The target is an HTH arsR-type domain-containing protein from Pseudonocardia.

Target sequence: MHAPTRLSLLSLLSATDRIEFGLLRDGLALSDSALSKQLGILEEAGLVALERDGVGRGKRVRVRMTDSGRRTFDDHVAALQAIVRRGAPGPPSQSTSAS

Starting antibody Fv, numbered sequentially along each chain: VH: EVQLVESGGGLIQPGGSLRLSCVVSGFTNSFPSVSWIRQAPGKGLEWVSVILNEWFTLYADSVKGRFTISRDSSQNTLYLQMNSLRAEDTAVYYCARLKSGGNAWGQGTLVTVSS VL: DIQMTQSPSPLSASVGDRVTITCQASQDITNYLNWYQQKPGKAPKLLIHDATTLEAGVPSRFSGSGSGTDFTFTISSLQPEDIATYYCQQYDIYPPTFGGGTKVEIK

The predicted pose of the binder on its target:
């Protein structure tokens, strides 16, 4: 997965309240591990949240953009793009908390 | 506020095709995610389709393979191409932004599929 | 798909009555539930999101409660302008699904 696809992932999450992992995986044509890796990077940066529902058998992981992630994405697309390309945790120091 | 206006409804014979349009305005940043939702006369609401971005579309099972959702960002317009229409597709079709922050619905456009 | 079961349907009440509508989801949807009001010939209007949060401008006689699978919508004192059909709708997962509706009429 390269930076344009990762940015598309963030753009998609900004457009919806939440989406199941499996649906997101199939829509992006990714493997479980590839999507998990990308979501892990974004979760470490505080831009997405993974919500697990149901114990045991169901793979009911939901993915949504956090309030912080939504603000960051809306205001600083270029900064988000740089973060996801490098896989770095958190936004660059230039990212603002402006709302 | 986001405002939505549907058009393109009408009377069509079974097996025919029809294209609905939804013009979207009043958004501030990016083109919002908008769903098509239909309501058969005297019946409840049924979600039909959504386009989340240019490569990510979702459809109700009842319309998969027959309906295609698309958008033209340059004209702020969402489309629903309906092929192989059936009598059970008769409904008022709404375009709607279902997101809780900024929920909005158009006025609806009637599609009647009848011989 | 998550099935949403709504009751009662229909419902008749007098002006001033407390009206209660219930909605049951076929699986746990946490609090990802909307309530809509629809008047004849009009598009649905969102009244409540996240099960309990009133939309701006919605009169305080409307309220919602519940989480998980069981949800309640209440009109504390029915007014003539509240004659409408009410729908619950889940947005936990795609496809979003609607209850069958509750038509509220005046006796």
């Amino acid at each position: 997965m390269h930076a344009p696809t990762r940015l598309s992932l963030l753009s998609l999450l900004s457009a919806t309240d939440r989406i199941e992992f499996g649906l997101l995986r199939d829509g992006l044509a990714l493997s479980d591990s590839a999507l998990s890796k990308q979501l892990g990077i974004l979760e470490e940066a505080g831009l997405v949240a993974l919500e697990r529902d149901g114990v045991g058998r169901g793979k009911r992981v939901r993915v949504r953009m956090t309030d912080s992630g939504r603000r960051t994405f809306d205001d600083h697309v270029a900064a988000l793009q740089a973060i996801v390309r490098r896989g770095a945790p958190g936004p660059p120091s230039q990212s603002t908390s402006a709302s | 506020e986001v405002q939505l206006v549907e058009s393109g409804g009408g009377l069509i014979q079974p097996g025919g095709s029809l294209r609905l349009s939804c013009v979207v305005s009043g958004f501030t940043n990016s083109f919002p995610s908008v769903s098509w939702i239909r309501q058969a006369p005297g019946k409840g609401l049924e979600w039909v389709s959504v386009i989340l971005n240019e490569w990510f579309t979702l459809y109700a099972d009842s319309v998969k393979g027959r309906f295609t959702i698309s958008r033209d960002s340059s004209q702020n317009t969402l489309y629903l191409q309906m092929n192989s229409l059936r009598a059970e597709d008769t409904a008022v079709y709404y375009c709607a932004r279902l997101k809780s922050g900024g929920n909005a619905w158009g006025q609806g456009t009637l599609v009647t599929v009848s011989s | 798909d998550i099935q949403m079961t709504q009751s009662p349907s229909p419902l008749s009440a007098s002006v001033g009555d407390r009206v209660t509508i219930t909605c049951q989801a076929s699986q746990d949807i946490t609090n990802y539930l909307n309530w809509y009001q629809q008047k004849p010939g009009k598009a649905p209007k969102l009244l409540i999101h996240d099960a309990t949060t009133l939309e701006a401008g919605v009169p305080s006689r409307f309220s919602g409660s519940g989480s998980g699978t069981d949800f309640t919508f209440t009109i504390s004192s029915l007014q003539p302008e509240d004659i409408a059909t009410y729908y619950c709708q889940q947005y936990d997962i795609y496809p979003p699904t609607f209850g069958g509706g509750t038509k509220v009429e005046i006796k």

All structures and outcomes here come from prediction rather than measurement, and real binding may differ.

## Trial 1: light 32

Light Y32R is predicted to weaken binding sharply. In the starting design, light Tyr32 of CDR-L1 lies against the target's Arg18 and hydrogen bonds to both it and Glu51. Arginine could in principle pair with Glu51, but it removes the ring and brings a positive charge up to Arg18. That may be the trouble, though the variant cannot be placed reliably enough to tell.

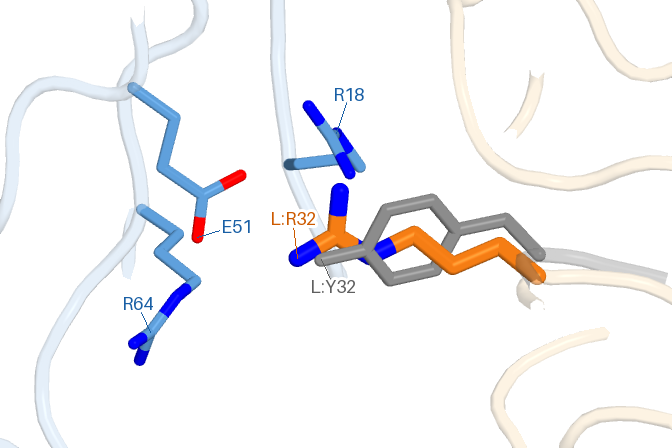
Light Y32R, overlaid on the earlier pose near target Arg18 and Glu51, with the old side chain gray, the new one orange and target residues blue. Only one of the repeated predictions is pictured each time, with dashes for its possible hydrogen bonds; a bond that most other predictions lack is treated as absent in the text.

## Trial 2: light 32 and 92

Light Y32R + light D92E also ranks far worse than the starting design. Light Asp92, in CDR-L3, forms salt bridges with the target's Arg18 and Arg62, and its backbone hydrogen bonds to Arg18. Glutamate keeps the charge on a longer arm, but the binding mode remains uncertain. Since light Y32R does such damage alone, we learn only that glutamate does not rescue it.

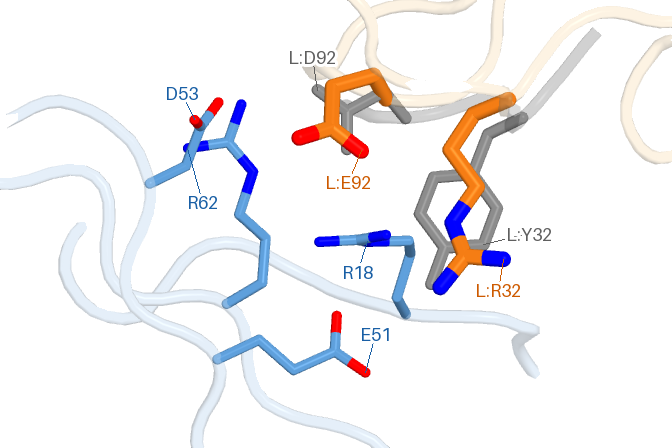
Light D92E + light Y32R, overlaid on the earlier pose near target Arg18, Glu51 and Arg62.

## Trial 3: heavy 53 and light 92

Heavy N53W + light D92Y leaves predicted binding about where it was. Heavy Asn53, in CDR-H2, only grazes the target's Leu12, whereas tryptophan rests against Ala15 and hydrogen bonds to the Ser11 backbone. Light Tyr92 gives up the salt bridges but leans on and hydrogen bonds to the target's Arg18. Gains and losses may cancel, although the antibody also adopts a different pose, which clouds the comparison. Neither change is kept.

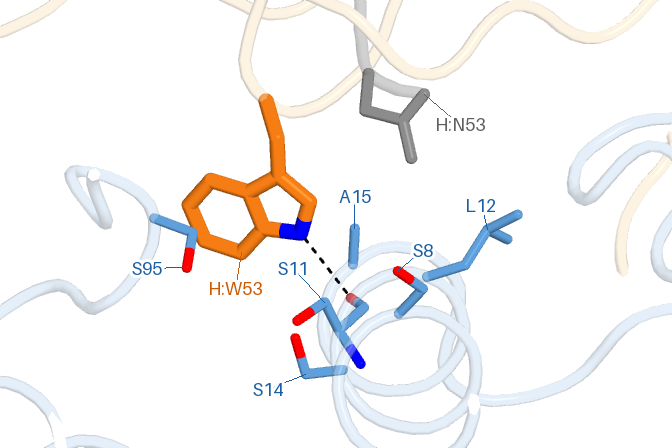
Heavy N53W beside target Ser11, Leu12 and Ala15.

## Trial 4: light 93

Light I93L is predicted to be harmless, with no clear gain. Isoleucine at this CDR-L3 position lies against the target's Glu20, and leucine, branching farther from the backbone, also reaches Arg62. Elsewhere, the heavy Ser100 backbone gains a hydrogen bond to target Asp17, and light Tyr94 settles against Thr16. These additions bring no evident advantage, so the starting design stays.

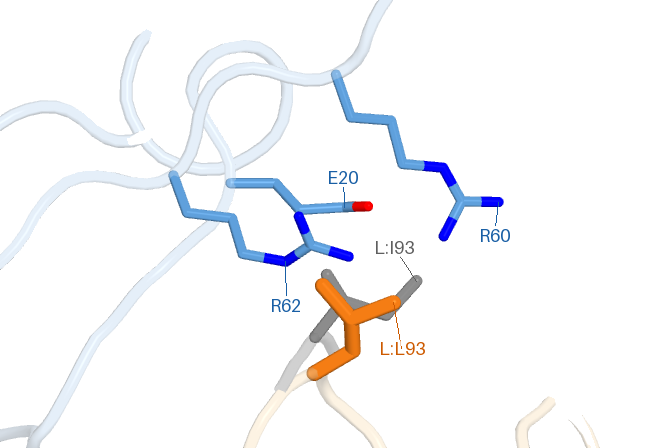
Light I93L with target Glu20, Arg60 and Arg62.

## Trial 5: heavy 53

Heavy N53T is predicted to boost binding. Where asparagine hardly met the target's Leu12, threonine sits firmly against it. Its methyl group plausibly suits this nonpolar patch of helix better than an amide does. Neighboring heavy Leu52 gains contact with target Ala15, while heavy Phe56 loses touch with Ile19. This variant becomes the current lead.

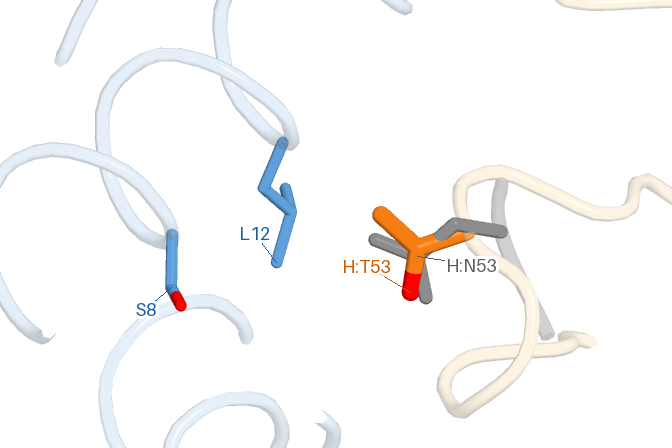
Heavy N53T near target Ser8 and Leu12.

## Trial 6: heavy 56 and light 92

Heavy F56I + light D92Y is computed to be highly unfavorable. In the current lead, the ring of heavy Phe56 in CDR-H2 covers the target's Leu12, Leu23 and Gly27, while light Asp92 pairs with Arg18 and Arg62. The variant trims a hydrophobic anchor and removes a charged one, and no dependable pose emerges. Light D92Y was tolerated with a different partner in trial 3, so the combination may be what matters.

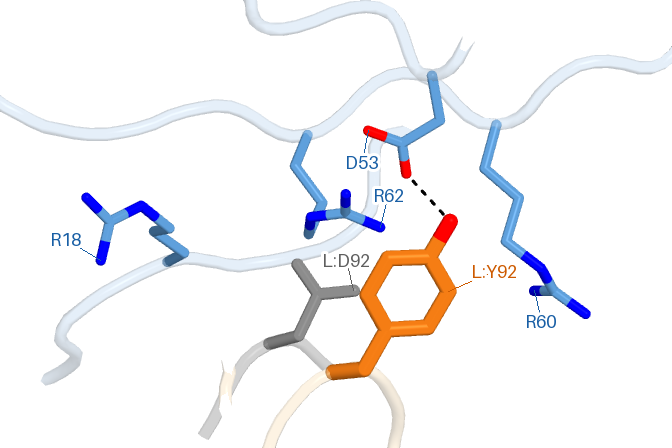
Light D92Y near target Arg18, Arg60 and Arg62.

## Trial 7: heavy 100

With heavy S100N, the ranking is essentially unchanged. This CDR-H3 residue hydrogen bonds to the target's Asp17 through its backbone, and asparagine does so just as serine did. A main-chain bond can survive a side-chain swap, which probably explains the indifference. Serine stays.

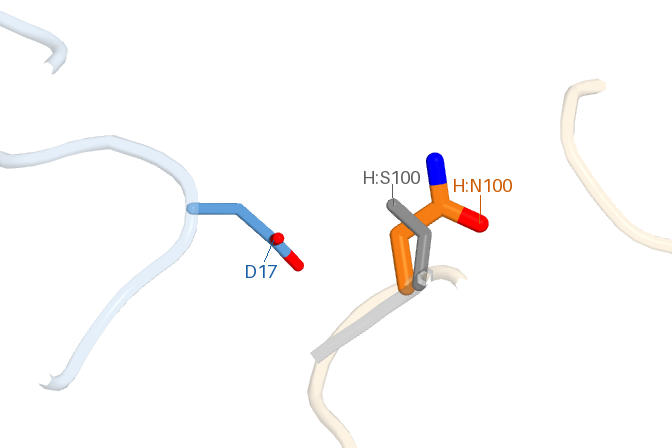
Heavy S100N next to target Asp17.

## Trial 8: heavy 52

Heavy L52W is predicted to diminish binding. Leucine at this CDR-H2 position touches the target's Ala15, and tryptophan extends to Leu12 and Ile19 as well. Light Ile93 also picks up target Arg62, and light Tyr94 gains a backbone hydrogen bond to Glu20. The contacts alone do not explain the loss; perhaps the bulky ring fits only with strain. The change is dropped.

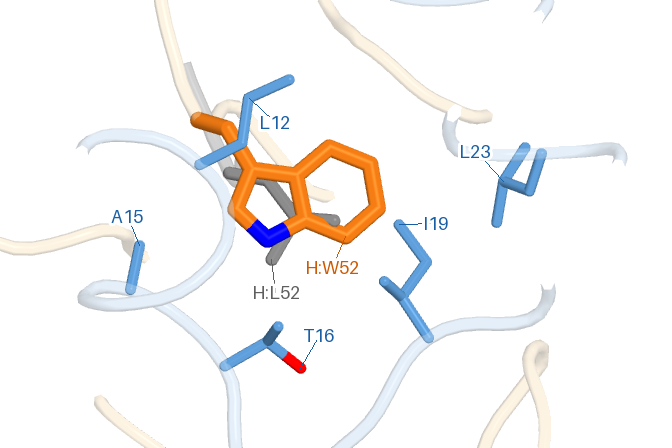
Heavy L52W among target Leu12, Ala15 and Ile19.

## Trial 9: heavy 52, light 32 and 91

Heavy L52V + light Y32G + light Y91D ranks far below the current lead. Valine shortens the side chain that meets the target's Ala15, glycine erases the tyrosine serving Arg18 and Glu51, and aspartate puts a negative charge where light Tyr91 of CDR-L3 lay against Asp17. The resulting complex is too uncertain to read. Trial 1 makes the loss of light Tyr32 a natural suspect, but the changes cannot be separated.

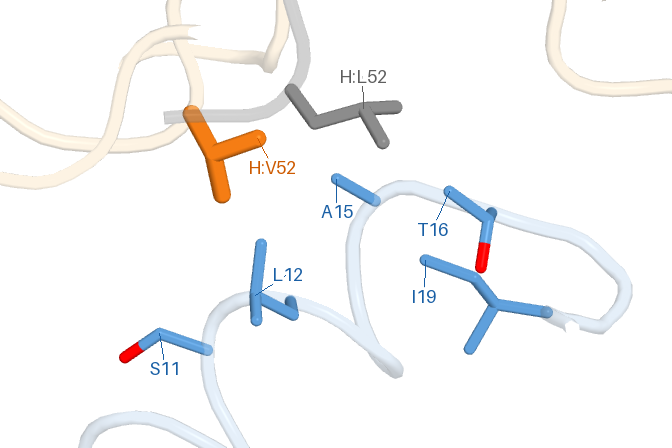
Heavy L52V near target Leu12, Ala15 and Ile19.

## Trial 10: heavy 33 and 56, light 93

Heavy S33Y + heavy F56S + light I93K is predicted to be very harmful. Heavy Ser33, in CDR-H1, sits close against the target's Ala15 and hydrogen bonds to its backbone, so tyrosine may lack room. Serine at heavy 56 offers little to cover target Leu12 and Leu23. Lysine at light 93 could pair with target Glu20, but arginines lie nearby too. With no trustworthy pose, each explanation remains conjecture.

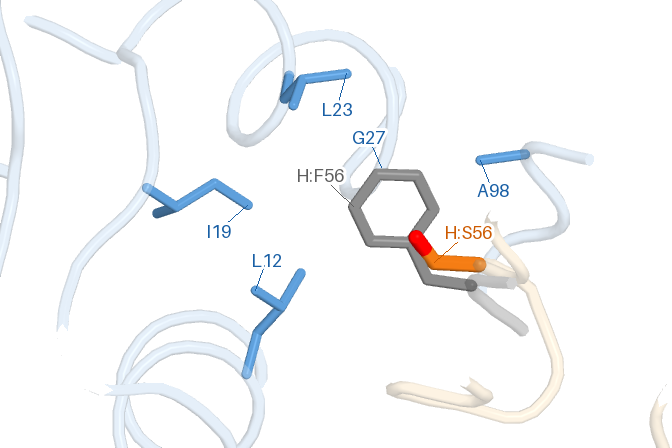
Heavy F56S, overlaid on the earlier pose near target Leu12, Leu23 and Gly27.

## Trial 11: heavy 53 and light 92

For heavy T53G + light D92L, the prediction is much weaker binding. Glycine removes the side chain that gained a hold on the target's Leu12 in trial 5, and leucine cannot form the salt bridges that light Asp92 makes with Arg18 and Arg62. The antibody finds no convincing placement, and either loss, or both, could be responsible.

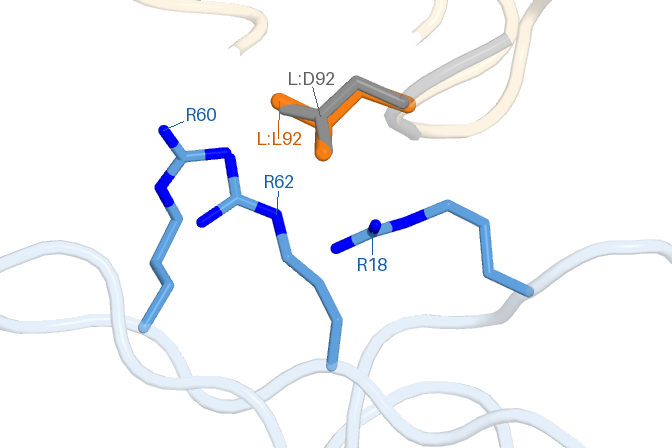
Light D92L, overlaid on the earlier pose near target Arg18, Arg60 and Arg62.

## Trial 12: heavy 33

Heavy S33N ranks worse than the current lead. Asparagine retains serine's contact with the target's Ala15, including the hydrogen bond to its backbone. However, heavy Leu52 loses Ala15 and light Tyr91 loses target Asp17, while light Gln27 gains a hydrogen bond to Arg60. The larger side chain may prop the surfaces apart, disturbing its neighbors while preserving its own contacts.

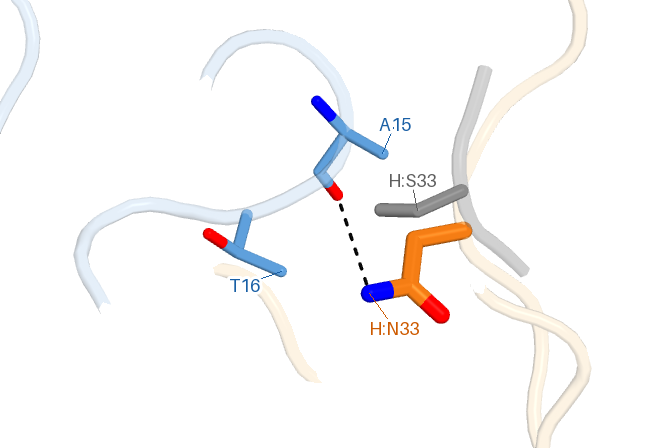
Heavy S33N beside target Ala15 and Thr16.

## Trial 13: heavy 33 and light 93

Heavy S33G + light I93L is predicted to strengthen binding. Glycine gives up serine's hydrogen bond and only brushes the target's Ala15, but heavy Leu52 now reaches Leu12 and Thr16, and heavy Phe56 regains Ile19. Light Leu93 again adds target Arg62 to its contact with Glu20.

Light I93L alone was neutral in trial 4, which points toward the glycine, albeit on a different background. Removing a side chain may let the surrounding hydrophobic residues close in. Both changes enter the current lead.

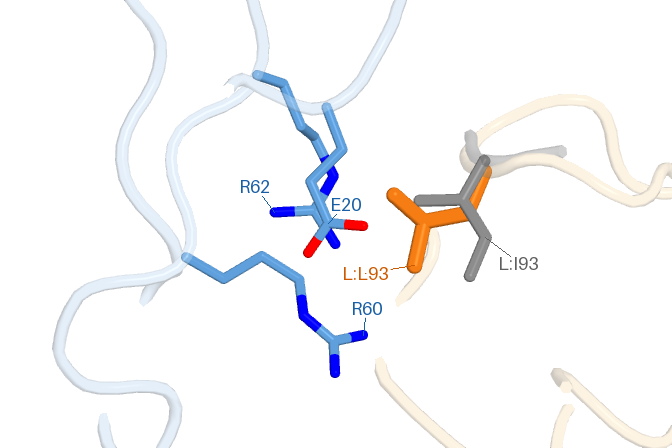
Light I93L alongside target Glu20, Arg60 and Arg62.

## Trial 14: heavy 31 and light 52

Heavy F31N + light T52S has little effect on predicted binding. Heavy Phe31, in CDR-H1, has no persistent contact with the target, whereas asparagine hydrogen bonds to both the backbone and side chain of its Ser11. Light 52, in CDR-L2, stays out of contact either way. Heavy Phe56 slips off target Leu23, possibly offsetting the new bonds. The pair is not retained.

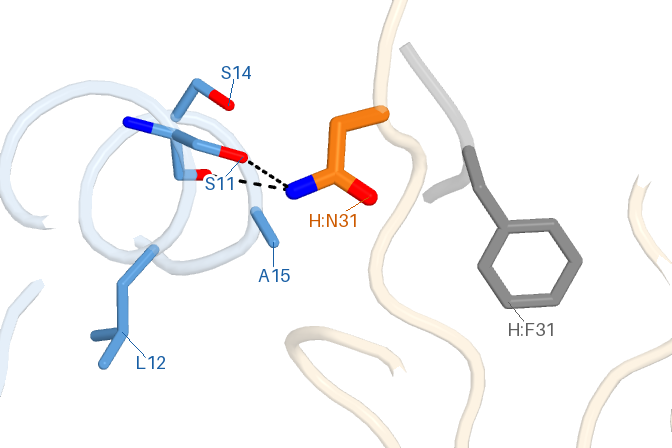
Heavy F31N near target Ser11, Leu12 and Ala15.

## Trial 15: heavy 31 and 101, light 91

Heavy F31N + heavy G101S + light Y91D is computed to be favorable. Heavy Asn31 again bonds to the target's Ser11 backbone, while heavy 101 in CDR-H3 makes no steady contact as either residue. Light Asp91 trades tyrosine's contact with target Asp17 for a salt bridge and a backbone hydrogen bond to Arg18. It sits close to the like charge of Asp17, but heavy Lys99 now pairs with that residue and may ease the repulsion.

Light Tyr32 and light Asp92 lose hydrogen bonds to target Arg18, the tyrosine gaining nonpolar contact with Glu51 and Arg62, and heavy Phe56 leaves Leu23. The rearranged charge network is a plausible source of the gain, though no change is isolated. Light Y91D also appeared in trial 9, but there light Tyr32 was missing. All three changes pass into the current lead.

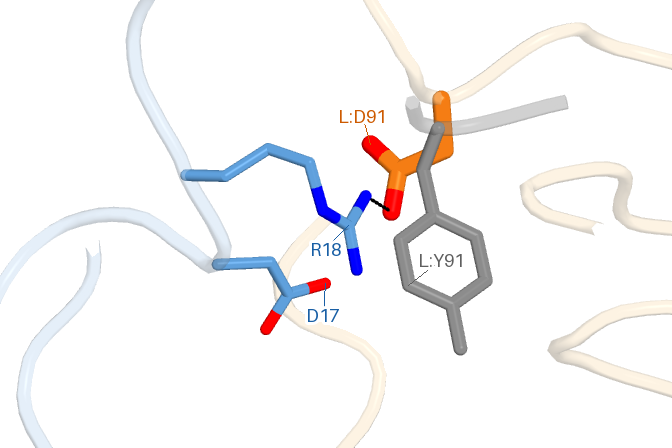
Light Y91D with target Asp17 and Arg18.

## Trial 16: heavy 56 and 100

Heavy F56I + heavy S100L is predicted to weaken binding. Isoleucine keeps the target's Leu12 and Gly27 and adds Leu28, but abandons Ile19 and Leu24. Heavy Leu100 preserves the backbone bond to target Asp17 and lays a nonpolar side chain against it. Heavy Lys99 gains a hydrogen bond to the target's Thr16 backbone, while heavy Trp55 loses Ser8 and light Tyr32 loses Arg62. Poorer filling of the hydrophobic patch would fit trials 6 and 10, though the leucine may contribute. Both changes are discarded.

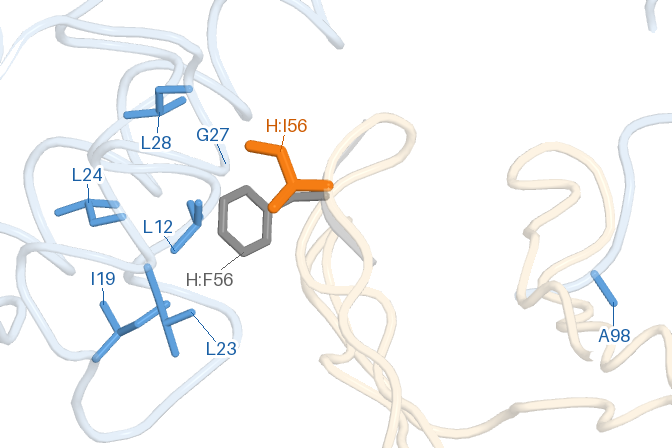
Heavy F56I among target Leu12, Ile19, Leu24, Gly27 and Leu28.

## Trial 17: heavy 55 and light 30

Heavy W55S + light T30I ranks about level with the current lead. Heavy Trp55, in CDR-H2, covers the target's Ser8, Leu12 and Leu28, none of which serine holds. In CDR-L1, light Thr30 skims target Asp53 and Arg62, while isoleucine makes firmer contact with Arg62. Either that compensates, or the tryptophan matters less than its size suggests. The current lead stands.

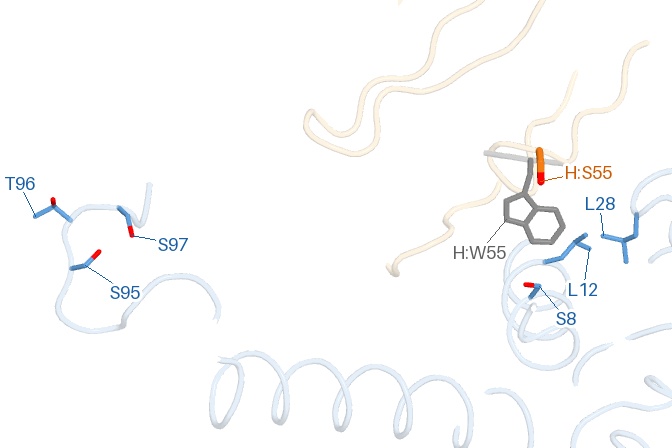
Heavy W55S near target Ser8, Leu12 and Leu28.

## The final design

The best design is that of trial 15, carrying heavy F31N + S33G + N53T + G101S and light Y91D + I93L. It ranks far better than the start, and its interface is predicted with confidence.

Final sequence: VH: EVQLVESGGGLIQPGGSLRLSCVVSGFTNSNPGVSWIRQAPGKGLEWVSVILTEWFTLYADSVKGRFTISRDSSQNTLYLQMNSLRAEDTAVYYCARLKSSGNAWGQGTLVTVSS VL: DIQMTQSPSPLSASVGDRVTITCQASQDITNYLNWYQQKPGKAPKLLIHDATTLEAGVPSRFSGSGSGTDFTFTISSLQPEDIATYYCQQDDLYPPTFGGGTKVEIK

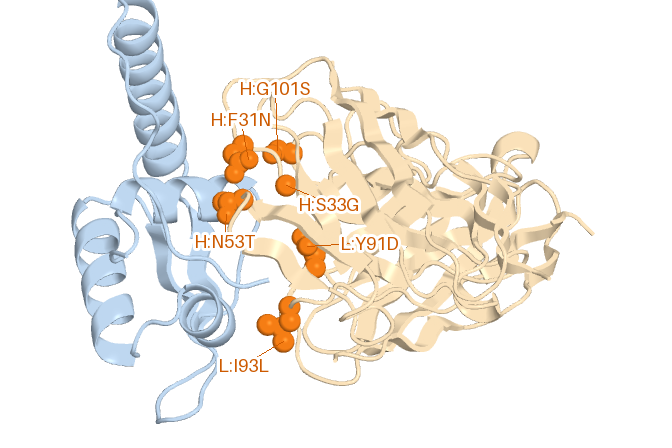
The final complex, with the target pale blue, the binder pale orange and side chains that differ from the start as orange spheres.

## What this target wants

The predictions favor closely fitted, largely nonpolar side chains against the target's Leu12, Ala15, Ile19, Leu23, Leu24 and Gly27. Heavy Leu52, Thr53, Phe56 and Leu58 supply them, with light Tyr94 joining in and hydrogen bonding to target Thr16. Heavy 33 is best kept tiny, and in the final model its glycine bonds backbone to backbone with target Ala15.

Around the target's Asp17, Arg18, Glu51 and Arg62, the favored arrangement is a tyrosine among paired charges. Light Tyr32 lies against the arginines and hydrogen bonds to Glu51, light Asp91 pairs with Arg18, light Asp92 with Arg62, and heavy Lys99 with Asp17. Heavy 55 and 100 and light 93 appear more forgiving.

The predictions argue against arginine at light 32, tryptophan at heavy 52 and anything larger than serine at heavy 33. Every variant lacking heavy Phe56 also ranks worse, though always with other changes present. Throughout, added contact is a poor guide unless the neighboring residues still fit.